Minibinder design against a Lunatimonas (deoxy)nucleoside triphosphate pyrophosphohydrolase

The binder covers a largely hydrophobic surface of the Lunatimonas (deoxy)nucleoside triphosphate pyrophosphohydrolase, where strands lie beside helices and polar side chains line the edges. All structures here are generated by a model, and the effects on binding are predicted by scoring those structures, with nothing measured.

Target sequence: MIEVTCAVICLNGRILSVKRAMGKPRPGKWEFPGGKIKKGETEIDSLKREILEELGVEIVIGARLNPVEHSYPDIRIRLIPFLATVTNPAVRLVDHSELVWLPFEMLYELDWSEADLGVLDQLNAAKVFENNKPGRTNLRRA

Starting binder, with 63 residues in three helices: QPLTEEQKETLRKLALKAYRKYRETGDLEKSYKEGFKEVVELTNGNEDAQELFNTFFAYFVLQ

Folding the sequences together gives this model.
Amino acid sequence: MIEVTCAVICLNGRILSVKRAMGKPRPGKWEFPGGKIKKGETEIDSLKREILEELGVEIVIGARLNPVEHSYPDIRIRLIPFLATVTNPAVRLVDHSELVWLPFEMLYELDWSEADLGVLDQLNAAKVFENNKPGRTNLRRA
Amino acid sequence: QPLTEEQKETLRKLALKAYRKYRETGDLEKSYKEGFKEVVELTNGNEDAQELFNTFFAYFVLQ
């Protein structure tokens, strides 16, 4: 099983998503930027290195989210997501073909890599809980 | 083992408090770490609670 970090990068209420290059496995799928952890790296150092390499920016890392395990036909991965922000919005693509900044509610419109969809799903569960919090919104539920 | 609805609401409130501190100060890392430490102390290091706090905090930041 291969450990991979990714960054859920927020800027001004929008979240960065990147499209895999056509020459890579799962070409044309959307993902959160990141990469494989190299031997001897921490998760955070790996993520900062990958983001600088792939996007040319520094990130500030916040919460570590729940890992998502997924089996593709050729590989099993453990995707380790982190909440992050950028201080400099001048993002450049090196290996990805496209990028987009979308509000959270529009992210599901993209054609996500299957593992990365698991990251969206855990965040969506928090949204559902927030919308159903006790005391207010239950008035209209059957 | 599952968290109660009252425990989930407490964790949501703690995440919202940390998020508001982030909005006030602009310091994501410090605001997160202070909130996380409070969760660890309150819940005696319960991993499910830590995970839920992290998810709520991230969701609020991503809004």

Binder helix 3 supplies most of the starting interface. Its F57, A58, V61 and L62 cover target V8, C10, I15, L65, L83 and L123, while its T55, F56 and Y59 meet the target's helices. Binder helix 2 rests on the strands through L28 and Y32, and helix 1 reaches target F129. Each design is compared with the reference, the best design so far, which is initially the starting binder.

Y19A, in binder helix 1, raises predicted affinity and becomes the reference. Neither side chain keeps a contact with the target, but the binder shifts: its L28 gains target L83 and A84, and its Y59 forms a hydrogen bond to target E130. Removing the ring may help indirectly, by letting the helices settle differently.

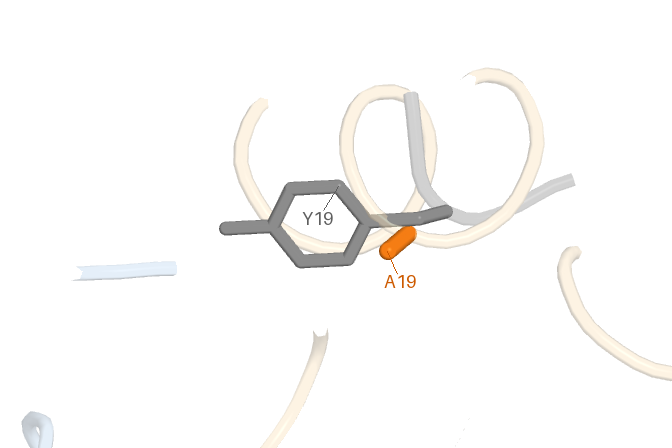
Binder Y19A, with the old side chain gray and the new one orange; target residues, blue in close-ups, are too distant to appear here. Only one of the repeated predictions is pictured each time, with dashes for its possible hydrogen bonds; the text counts only contacts that most of the models share.

E51R, in binder helix 3, leaves predicted affinity about level, so the reference stands. The glutamate lies against target N66, whereas the arginine meets target I44 and G62 with the binder in a different placement. Reversing the charge brings no evident advantage.

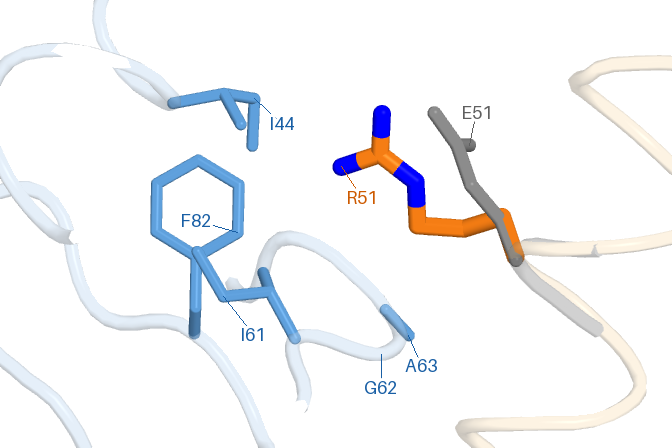
Binder E51R near target I44, G62 and A63, with the old binder overlaid on the new pose.

With E9S in helix 1 and N54Y in helix 3, the design is far less likely to bind, by the model. Binder E9 has no lasting target contact, but binder N54 sits against target A63 and hydrogen-bonds to the backbone of R64. The variant cannot be placed reliably. A bulky ring may disrupt that close polar contact, though the two substitutions are not separated.

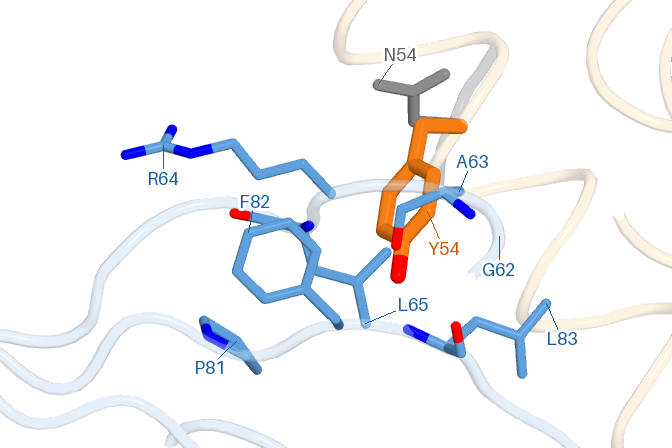
Binder N54Y overlaid on the earlier pose, beside target A63, R64 and L65.

A58W, in binder helix 3, is predicted to weaken binding greatly. The alanine's methyl group fits against target L65 and L83, and with tryptophan the model finds no dependable arrangement. The helix probably lies too close to the target here to admit an indole ring.

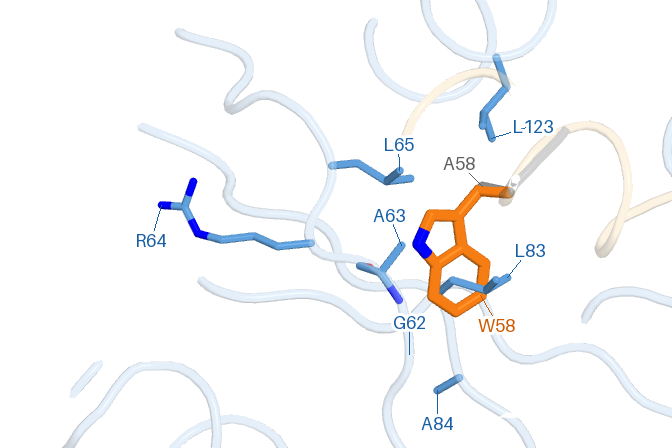
Binder A58W overlaid on the earlier pose, among target L65, L83 and L123.

Predicted affinity falls steeply with R12V and Y22I, both in binder helix 1. In the reference, R12 lies on target F129 and Y22 grazes target C10 and T85; the variant's position is uncertain. Valine lacks arginine's reach, and both new residues are beta-branched, which helices tend to disfavor. Either substitution could be responsible.

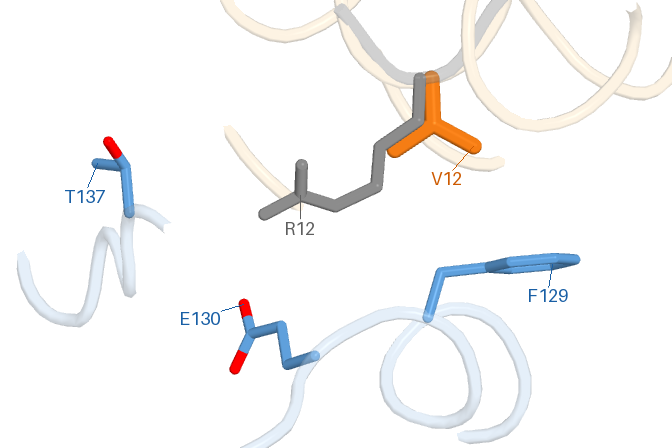
Binder R12V overlaid on the earlier pose, near target F129 and E130.

The design combining F60Q in binder helix 3 with Q63E at the binder's tail is far inferior by the score. F60 originally brushes target L139, and Q63 brushes target F104, L139 and R140. The variant sits differently, with Q60 making no regular contact and E63 meeting target N132. Such light original contacts do not readily explain so large a loss.

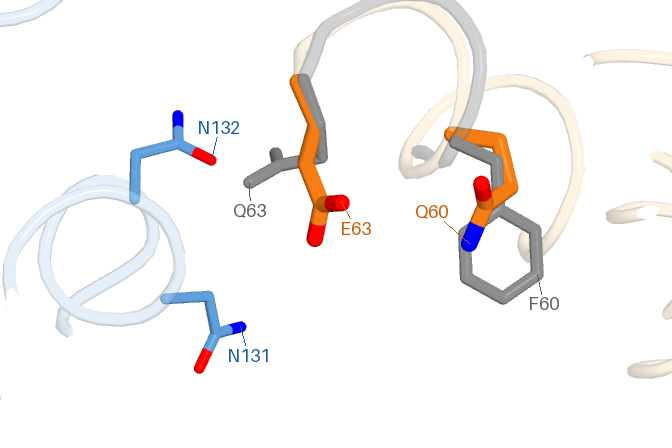
Binder F60Q and Q63E with target N131 and N132, the old binder overlaid on the new pose.

Together, L28M in binder helix 2 and T55I in helix 3 are predicted to strengthen binding, and both enter the reference. Methionine covers the same target residues as leucine: G62, L83, A84 and T85. Isoleucine exchanges threonine's packing against target Q122 for light contact with L65, N66, Q122, L123 and A126. A flexible chain on the strands or a less polar one near the target's leucines could improve the fit, but neither can be credited alone.

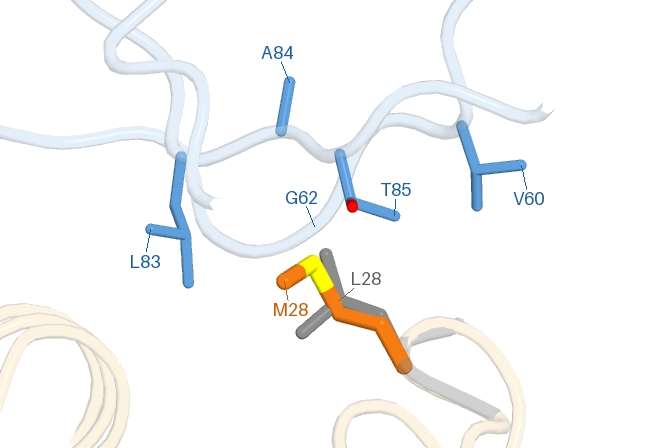
Binder L28M with target G62, L83, A84 and T85.

I55W, in binder helix 3, lowers predicted affinity. Tryptophan presses against target L65, N66, V119, Q122 and L123, a region that isoleucine only skims. Elsewhere, binder R12 gains a salt bridge to target E130, and binder F57 and F60 gain packing. However, binder M28 loses target A84 and T85, and binder N54 loses target A63. The large ring may win its contacts at the expense of the fit along the strands.

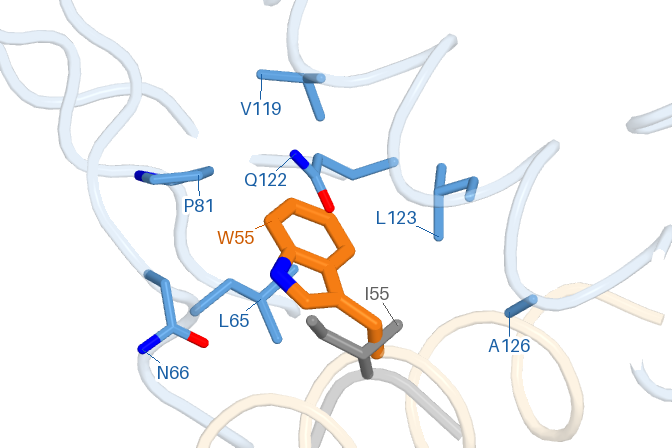
Binder I55W among target L65, N66, V119, Q122 and L123.

N54E, also in binder helix 3, is inferior by the score. Glutamate keeps the hydrogen bond to the backbone of target R64, but its packing moves from target A63 to R64. The shorter, neutral asparagine seems to suit this spot better, even with an arginine nearby to attract a negative charge.

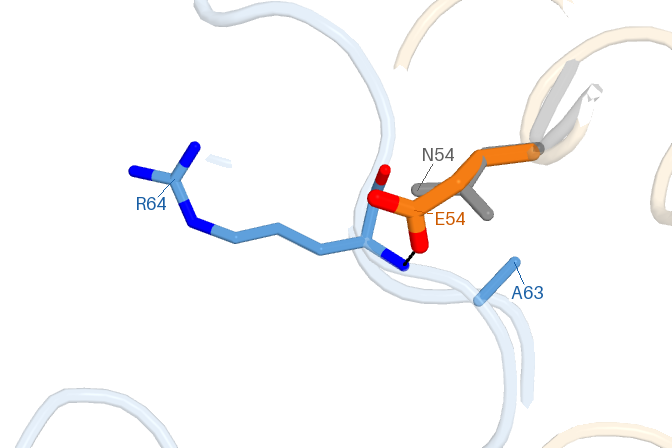
Binder N54E beside target A63 and R64.

With I55V in helix 3, the design is about as likely to bind as the reference, by the model, and isoleucine stays. Valine rests on target L123 in place of isoleucine's scattered light contacts, suggesting that either modest hydrophobic side chain is adequate.

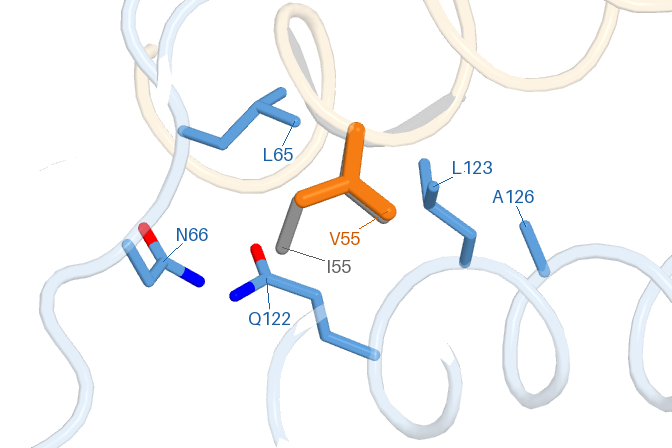
Binder I55V near target L65, Q122 and L123.

Y22Q, in binder helix 1, makes little difference to predicted affinity and is not kept. Tyrosine has only a glancing contact with target T85 and glutamine has no consistent one, so the ring appears to add little to the interface.

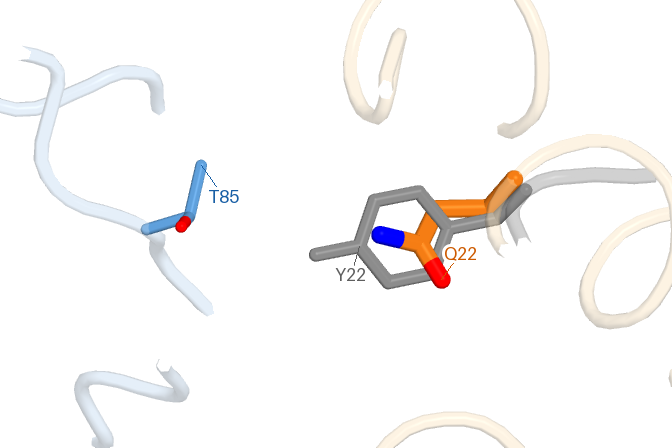
Binder Y22Q with target T85.

The model predicts weaker binding for Y59K in binder helix 3. Tyrosine lies against target F104, A126 and K127 and hydrogen-bonds to E130. Lysine instead meets target L123, A125 and V128, while the binder shifts and its F56 loses target A126. A flexible, charged chain is probably a poor replacement for the broad ring and its hydroxyl.

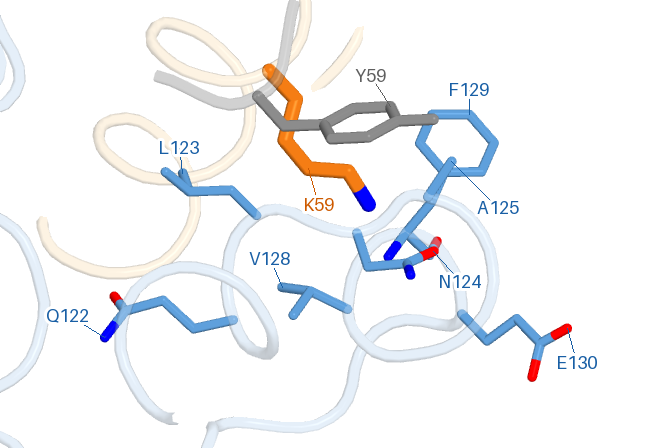
Binder Y59K near target L123, A125, V128 and E130.

A58L, in binder helix 3, makes the design much less likely to bind, by the model. Alanine's close fit to target L65 and L83 gives way to a complex with no reliable placement. Leucine matches these neighbors chemically, so, as with tryptophan, size is the likely obstacle.

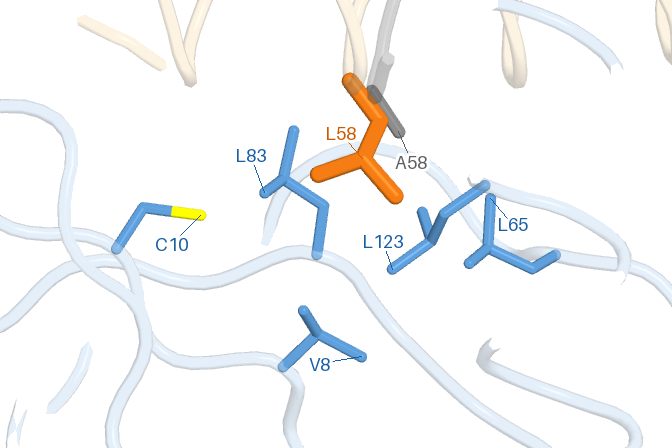
Binder A58L among target V8, L65, L83 and L123.

Pairing R12M in binder helix 1 with E29R in helix 2 sends predicted affinity sharply down. Beforehand, R12 leans on target F129 and E29 just reaches target V60; afterwards the model cannot settle the binder's position. Both designs that replace R12 fare badly, which hints that it matters, but each carries a second substitution.

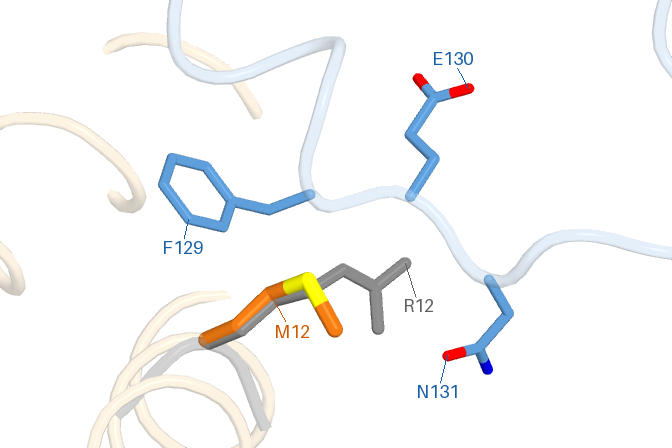
Binder R12M overlaid on the earlier pose, near target F129, E130 and N131.

A15G, in binder helix 1, is superior by the score and joins the reference. Neither alanine nor glycine maintains contact with the target, and glycine usually destabilizes helices. The contacts do not explain this gain.

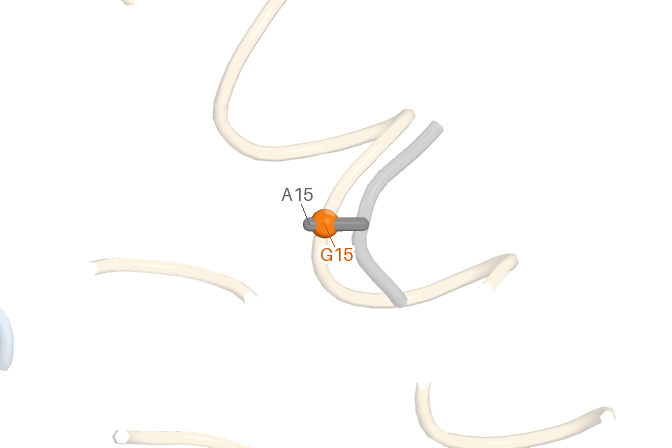
Binder A15G, with no target residue near enough to draw.

L62W, in binder helix 3, is predicted to weaken binding severely. Leucine nestles among target V8, C10, I15, L83 and L123. Tryptophan retains C10 and I15 and reaches target F104, but loses the rest, and binder V61 loses target C10. A new salt bridge from binder R12 to target E130 does not compensate. The rigid ring probably cannot sit as deeply in this hydrophobic patch.

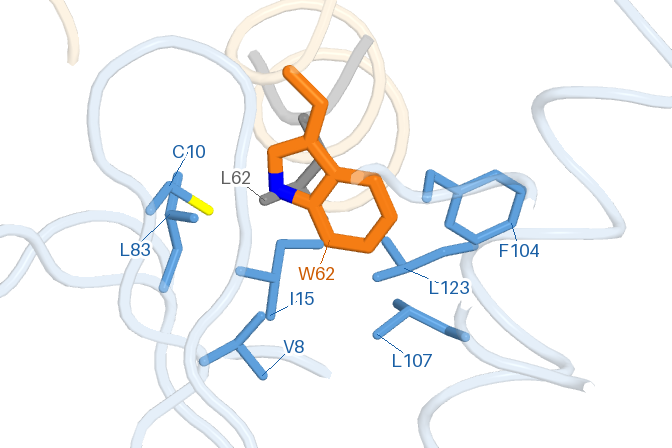
Binder L62W among target V8, C10, I15, L83, F104 and L123.

The best design overall carries A15G, Y19A, L28M and T55I. It is far superior to the starting binder by the score, and its interface is modelled with confidence.

Final sequence: QPLTEEQKETLRKLGLKAARKYRETGDMEKSYKEGFKEVVELTNGNEDAQELFNIFFAYFVLQ

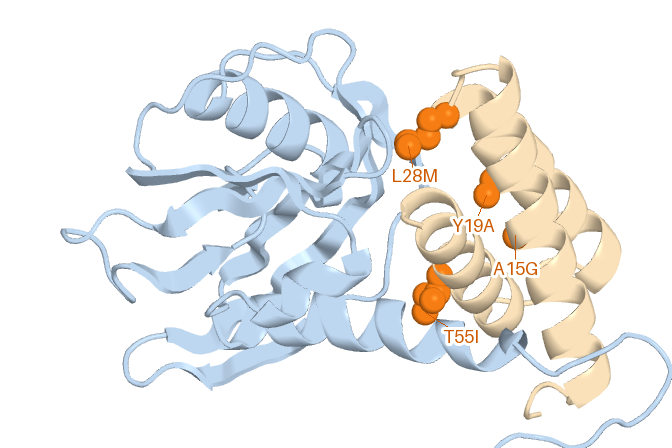
The final complex, with the target pale blue, the binder pale orange and side chains that differ from the start as orange spheres.

The predictions favor a binder whose helix 3 lies close against the target's hydrophobic surface. On the binder, that means a small alanine at 58, leucine at 62, tyrosine at 59 against the target's helices, and asparagine at 54 for the hydrogen bond to the target backbone. A modest hydrophobic residue, isoleucine or valine, suits binder position 55, alongside methionine at 28 on the strands. Binder Y32, F56, F57 and V61 also carry the interface but are untested, and the case for keeping R12 rests on paired substitutions. Away from the interface, the model prefers small residues at binder positions 15 and 19.

The predictions disfavor extra bulk at binder positions 58 and 62, tryptophan at 55, glutamate at 54 and lysine at 59. On this surface, preserving the close fit appears to matter more than adding contacts or a salt bridge at the edge.